User: The target is a bacterial cytochrome c domain-containing protein, with this sequence: MPPPTFGVKLLEAIVDREAGFSWDGSAPTVAEQVRNALVLDHGVDPDQLPGRVLELLTTYTELLTVPARDPGSYDRPGVSEGDVIFGEIGCADCHTPVQRTRPNAPPHLRDLTLRPYTDMKTWDLGEGPFRTAPLWGLGHNIRLLNQNGRDLLLMHDGGAGSVAEAIGQHGGDAAAARAAFNALSAGDKQNLINFVRSL

The starting design is an 85-residue minibinder: LSKEERLVKEFNELVALHKKEIEKVFKSKSDFKKQKAIAYARMYLGKMVEVIIEYAKIAPNAAAFKKMLDDFEEILEMYHEALKQ

Here is the predicted structure of the unmutated complex.
Amino acid sequence: MPPPTFGVKLLEAIVDREAGFSWDGSAPTVAEQVRNALVLDHGVDPDQLPGRVLELLTTYTELLTVPARDPGSYDRPGVSEGDVIFGEIGCADCHTPVQRTRPNAPPHLRDLTLRPYTDMKTWDLGEGPFRTAPLWGLGHNIRLLNQNGRDLLLMHDGGAGSVAEAIGQHGGDAAAARAAFNALSAGDKQNLINFVRSL
Amino acid sequence: LSKEERLVKEFNELVALHKKEIEKVFKSKSDFKKQKAIAYARMYLGKMVEVIIEYAKIAPNAAAFKKMLDDFEEILEMYHEALKQ
Repeated sequence: MPPPTFGVKLLEAIVDREAGFSWDGSAPTVAEQVRNALVLDHGVDPDQLPGRVLELLTTYTELLTVPARDPGSYDRPGVSEGDVIFGEIGCADCHTPVQRTRPNAPPHLRDLTLRPYTDMKTWDLGEGPFRTAPLWGLGHNIRLLNQNGRDLLLMHDGGAGSVAEAIGQHGGDAAAARAAFNALSAGDKQNLINFVRSL
Repeated sequence: LSKEERLVKEFNELVALHKKEIEKVFKSKSDFKKQKAIAYARMYLGKMVEVIIEYAKIAPNAAAFKKMLDDFEEILEMYHEALKQ
């Protein structure tokens, strides 16, 4: 059994997946996501590279594991309350906590239960469409950024420097959840933020 | 140093750093120390990827680029084995 080291391969195997990869969900495979990133983020035509570069970058991407959630993070102040709020104000309608993998996936990936915090579908956020970004591993990424003196950059364009700012950019299909968040008390806003940062 | 030479030097330094972290994974009995070493190894992999992309953009020496890709493939295999620990 390969270890659970293939977070993106697990996302490919989700039973109700409608979206591919990349921010707009248009890449049907990890390899296509890598091709899109070379064009969009590096200004590189992947057809001008040796095919081996694309192959190795695809392998690298497939080996990126989801970091384990920090033990005890759920017991931090406000986190369990934020979990409840996450469901109540509609964040979980798109950032679905639990997903199942397909029965016809490769044997080591089939019939698993995942907690990715994504429905792997696309939504109109006032701009778009965008794939629901998985929230799993966010807490680990935030810690690494802080340790390296780097700013948190959320949303497809890096235009949100905090969880609260990212929620504020949730228009369109998510506008009701944004409005519900904005109506929360300061304490409940902080509880929700603490929960999301714990993932 | 030329841009090409600087990228090759940076890549080789990253390979050495990655190998040291992988060694810690195999030698440690502490899950915490293993997870920490894996996290640093993953960071070095990401930096190596950026070097590979930048090297590819400058129409590099074919033999040097082939060696870089051969080394990266080995590094990925070592990382994959470390994840099983």

Where do they meet?

Advisor: The binder's second and third helices lie across a largely helical patch of the target. Target residues L38, V53, L56, L57, Y60, L63 and L64 offer a hydrophobic surface, with the polar H42 and positively charged R52 alongside. All structures and outcomes here are computed, and none is measured in an assay. Each round compares a swap in the binder with the reference, meaning the best design so far.

User: Would I53→F strengthen the binder's grip on the target?

Advisor: No, it is predicted to weaken it. I53, on the binder's second helix, nestles against target L38, H42 and L57. Phenylalanine reaches the same residues, so the contacts alone don't explain the loss. A broad, rigid ring may fit this spot less comfortably than a compact branched chain. I53 stays.

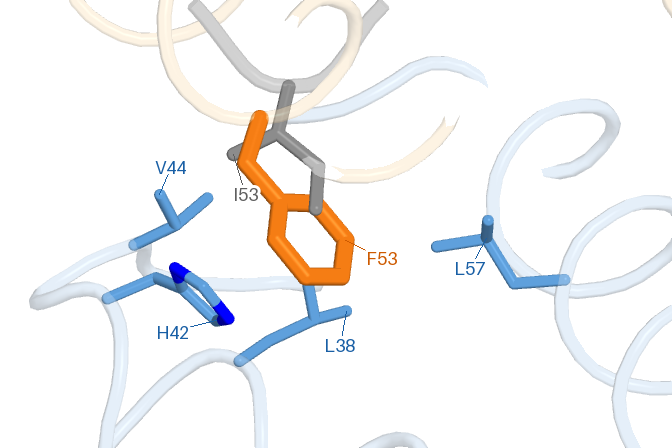
I53→F beside target L38, H42, V44 and L57, with the old side chain in gray, the new one in orange and target residues in blue. Only one of the repeated predictions is pictured each time, with dashes for its possible hydrogen bonds; the text follows the consensus of the predictions, so the two can differ.

User: Does A39→S compromise binding relative to the reference?

Advisor: No, the predictions put them about level. Binder A39, on the second helix, only grazes target H140. Serine brushes both H140 and L144, but its hydroxyl gains no hydrogen bond to the target. So small an addition seems to matter little, and the reference keeps alanine.

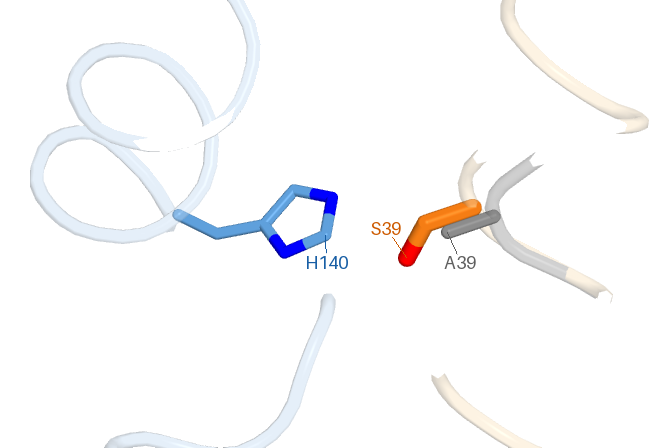
A39→S with target H140.

User: Claim: the E50→Q variant and the reference bind about equally. True or false?

Advisor: True, as modelled. E50, on the binder's second helix, hydrogen-bonds to target H42. Glutamine, similar in size but neutral, makes only glancing contact there, while binder H80 picks up a contact with target H108. Either the hydrogen bond is worth little or the new contact offsets it. The swap is not kept.

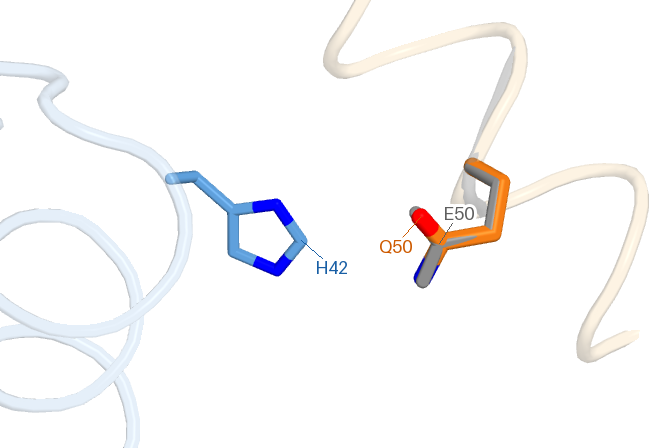
E50→Q near target H42, with the old binder superimposed on the new pose.

User: Predict the consequence of L83→V for target engagement.

Advisor: Probably no change in engagement. Binder L83, near the end of the third helix, rests against target T65, and the shorter valine does too. Either hydrophobic side chain appears adequate for that contact. The starting design remains the reference.

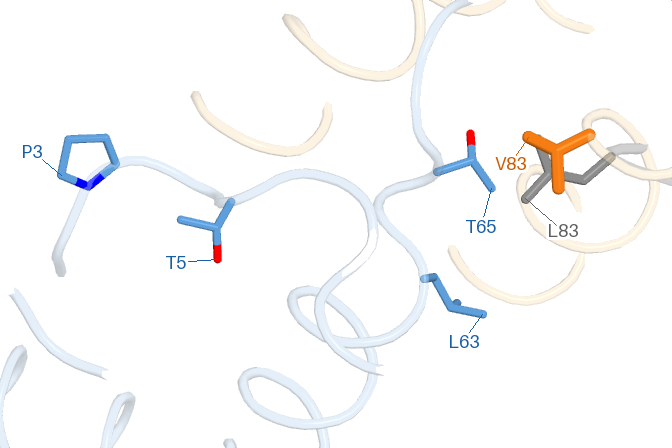
L83→V with target P3, T5, L63 and T65.

User: Would N61→Y tighten the grip?

Advisor: Yes, it is predicted to strengthen binding. Binder N61 sits in the loop between the second and third helices and has no lasting contact with the target. Tyrosine lies against target P50, and binder A56 and P60 now meet target L49. Aromatic rings pair well with proline, so the tyrosine may anchor this end of the binder and draw its neighbours in. This variant becomes the reference.

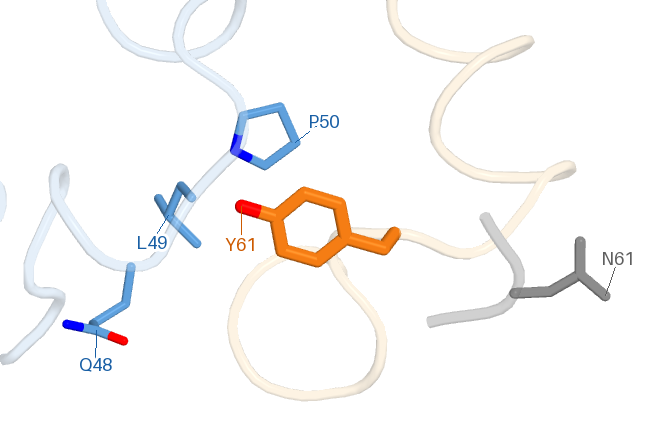
N61→Y by target Q48, L49 and P50, with the old binder superimposed on the new pose.

User: Does L45→P compromise binding?

Advisor: Yes, in the predictions it does. L45, within the binder's second helix, leans on target Y60. Proline still touches Y60, but the pose shifts. Earlier in that helix, binder D31 loses the salt bridge it has in the reference with target R115, Q35 leaves R115, and F32 leaves target Y74. In exchange, F32 meets target P71 and binder R42 hydrogen-bonds to target T65.

Proline lacks the backbone NH that a helix needs for hydrogen bonding, so distortion could explain these distant effects. L45 stays.

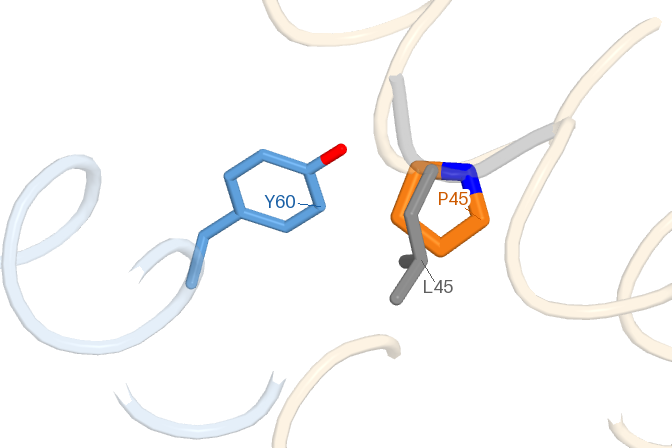
L45→P against target Y60, with the old binder superimposed on the new pose.

User: True or false: Y61→G binds about as well as the reference.

Advisor: False; the variant is predicted to bind worse. Without its ring, this binder loop position loses target P50, and binder A56 and P60 let go of target L49. These are the very contacts that arrived with tyrosine. Neither asparagine nor glycine sustains them, which suggests that the large side chain holds this corner together. Y61 stays.

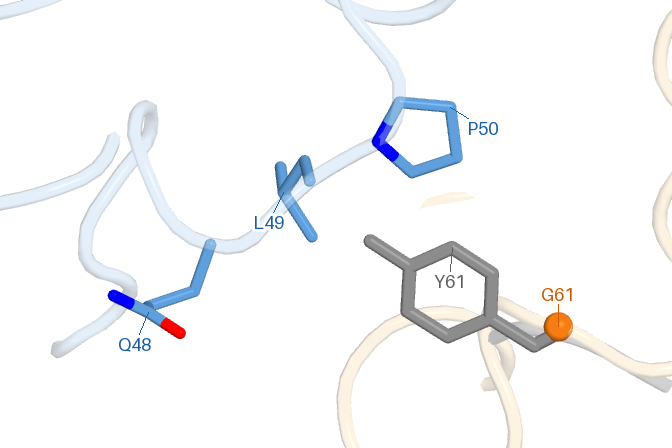
Y61→G with target Q48, L49 and P50.

User: What would E73→R do to target engagement?

Advisor: The predicted engagement is weaker. E73, on the binder's third helix, forms a salt bridge with target R52 and lies against L56. Arginine keeps the L56 contact but puts positive charge next to positive charge.

The pose shifts, and binder D31 and Q35 part from target R115, as does F32 from target Y74. Binder Y40 and R42 gain hydrogen bonds to target Q147 and H140 respectively, and I53 gains contact with target L57. These apparently cannot make up for turning an attraction into a repulsion. E73 stays.

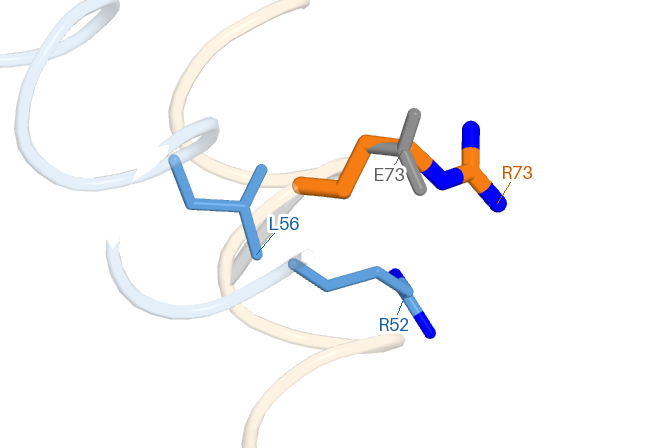
E73→R beside target R52 and L56, with the old binder superimposed on the new pose.

User: Would L17→K strengthen the binder's hold?

Advisor: Yes, the computed binding improves. Position 17 is on the binder's first helix, and neither leucine nor lysine there keeps up any contact with the target. The only gain is elsewhere, between binder L83 and target V66. Lysine might subtly alter how the binder's helices settle, but the contacts give no clear explanation. The swap joins Y61 in the new reference.

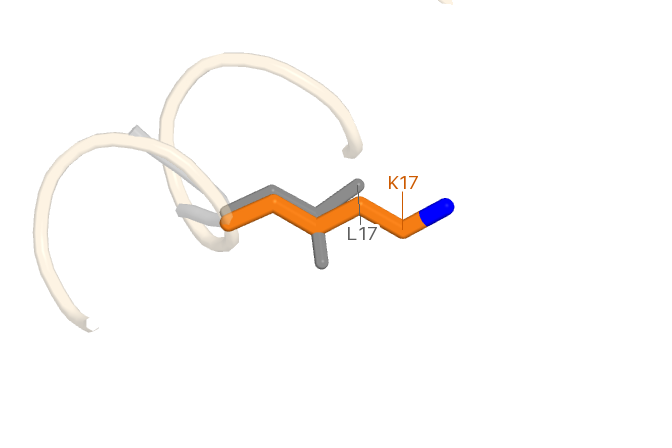
L17→K, with no target residue near enough to be drawn.

User: Does F65→Y compromise binding against that reference?

Advisor: Yes, it is predicted to. F65, on the binder's third helix, sits against target V53, and so does tyrosine. Further along the helix, binder L69 loses target R52 and H80 loses target H108, though L76 gains target L63. The added hydroxyl may be awkward in these hydrophobic surroundings and nudge the helix. F65 stays.

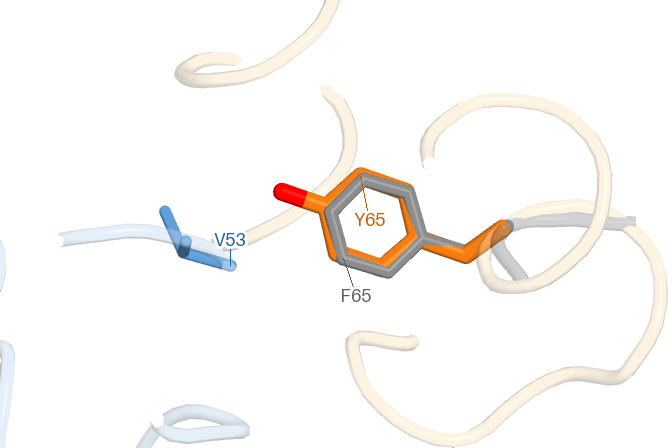
F65→Y against target V53, with the old binder superimposed on the new pose.

User: Claim: K36→V and the reference bind about equally. True or false?

Advisor: False; the modelled binding is worse. K36, on the binder's second helix, lies along target Y74 and makes a salt bridge with D75. Lysine suits both, with a hydrocarbon stem for the ring and a charged tip for the acid. Valine keeps only the Y74 contact, so the missing charge pair is the likely cost. The reference is unchanged.

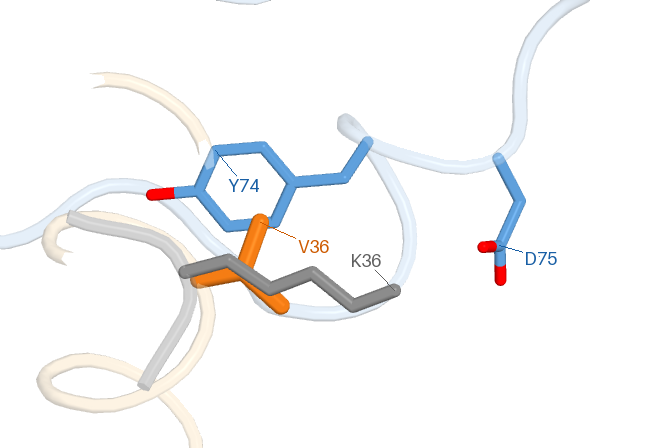
K36→V with target Y74 and D75.

User: Predict how Q35→M affects engagement.

Advisor: Probably weaker engagement. Q35, on the binder's second helix, touches target Y74 and R115 and hydrogen-bonds to Y74 through its backbone. Methionine preserves all of this, leaving the drop unexplained by the contacts. A polar amide may simply be a better neighbour for the charged R115. Q35 stays.

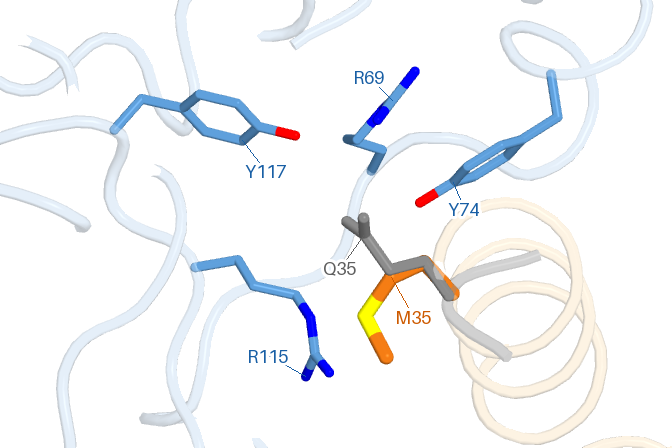
Q35→M among target R69, Y74, R115 and Y117.

User: Would R42→Q strengthen the grip?

Advisor: No, the predicted grip weakens. R42, on the binder's second helix, hydrogen-bonds to the backbone of target L64 and V66 while resting against L64 and A68. Glutamine still touches L64 and A68 but loses those bonds. Binder L83 also loses target V66, although Q35 gains a hydrogen bond to target R69. Arginine's reach and donor-rich tip seem well suited to backbone carbonyls, and R42 stays.

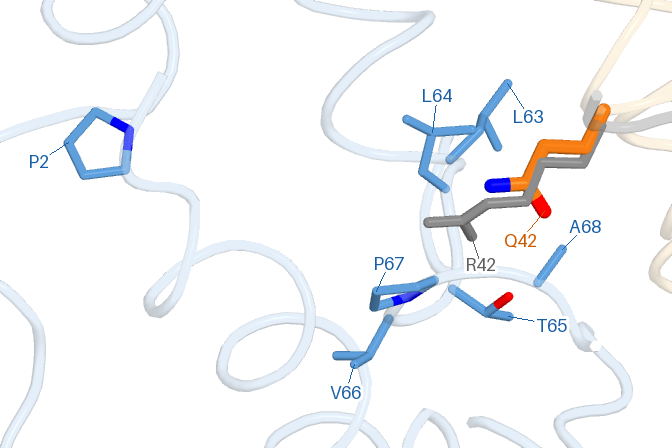
R42→Q with target P2 and the stretch from L63 to A68.

User: Does K36→Y compromise binding?

Advisor: Yes, according to the predictions. On the binder's second helix, tyrosine touches target G72, Y74 and D75, and trades lysine's salt bridge with D75 for a hydrogen bond. Meanwhile binder Q35 loses its contact and backbone bond with target Y74, and F32 loses target S80. The ring may crowd its neighbours. Since valine and tyrosine both remove the charge and both fare worse, the salt bridge probably matters. K36 stays.

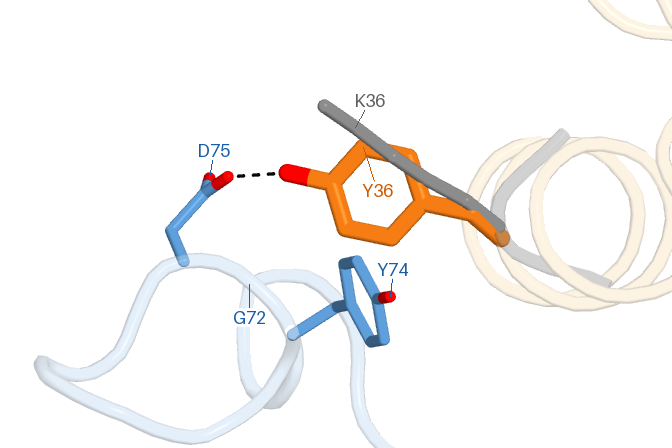
K36→Y beside target G72, Y74 and D75.

User: True or false: A39→K and the reference bind about equally.

Advisor: False; the variant is expected to bind worse. In the current reference, A39 on the binder's second helix sits against target P71. Lysine keeps that contact, reaches target A68 and forms a salt bridge with target D70, while binder L76 gains target L63. However, binder F32 loses target V79, S80 and D83.

The long side chain may pry this end of the helix away, costing more than the salt bridge earns. That would fit the small serine being tolerated earlier, albeit in a different reference. A39 stays.

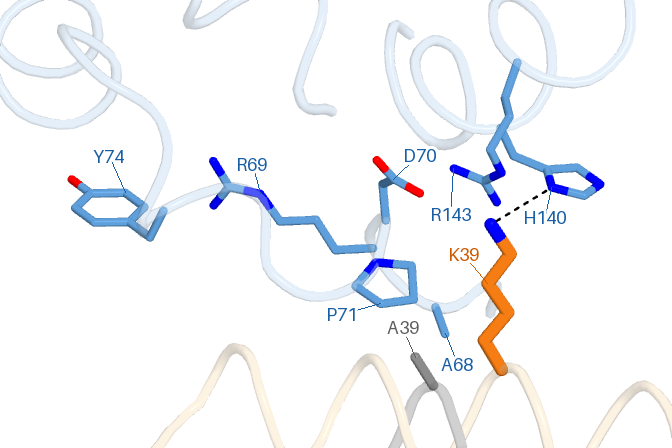
A39→K with target A68, R69, D70, P71, Y74, H140 and R143.

User: Which design comes out best overall?

Advisor: The one carrying L17→K/N61→Y, which is predicted to bind far better than the start and has a confidently modelled interface. Its sequence is: LSKEERLVKEFNELVAKHKKEIEKVFKSKSDFKKQKAIAYARMYLGKMVEVIIEYAKIAPYAAAFKKMLDDFEEILEMYHEALKQ

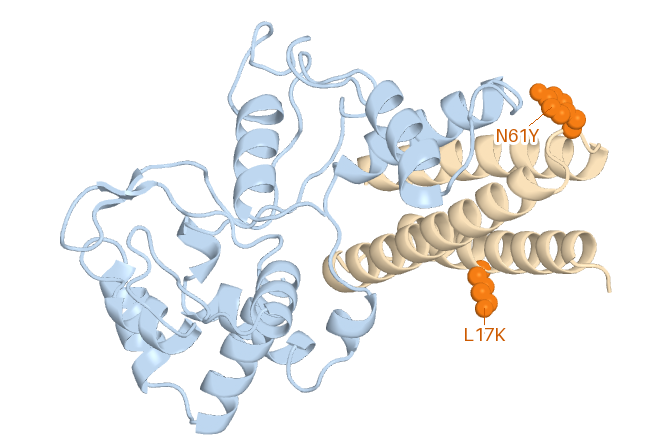
The whole final complex, with the target in pale blue, the binder in pale orange and the side chains that differ from the start as orange spheres.

User: So what does this target want from a binder?

Advisor: The predictions favor hydrophobic side chains along the target's helical patch. Binder L45, V49, L69, F72 and L76 cover the surface formed by target V53, L56, L57 and Y60, though of these only L45 is tested. Isoleucine is preferred to phenylalanine at binder 53, against target L38 and H42, and phenylalanine to tyrosine at 65, against target V53. At one end, a tyrosine at binder 61 covers target P50. At the other, binder F32 lies against target Y74, V79, S80 and D83.

Around that core, they favor matched polar partners: an acid at binder 73 for target R52, a lysine at 36 for target D75, an arginine at 42 for the backbone of target L64 and V66, and glutamine at 35 beside target R115. Lysine at binder 17 is also favored, for unclear reasons. Binder positions 50 and 83 tolerate the conservative swaps tried, and 39 appears best kept small.

They argue against proline within the second helix, a positive charge facing target R52, and added bulk that wins a local contact while dislodging the binder's neighbouring residues.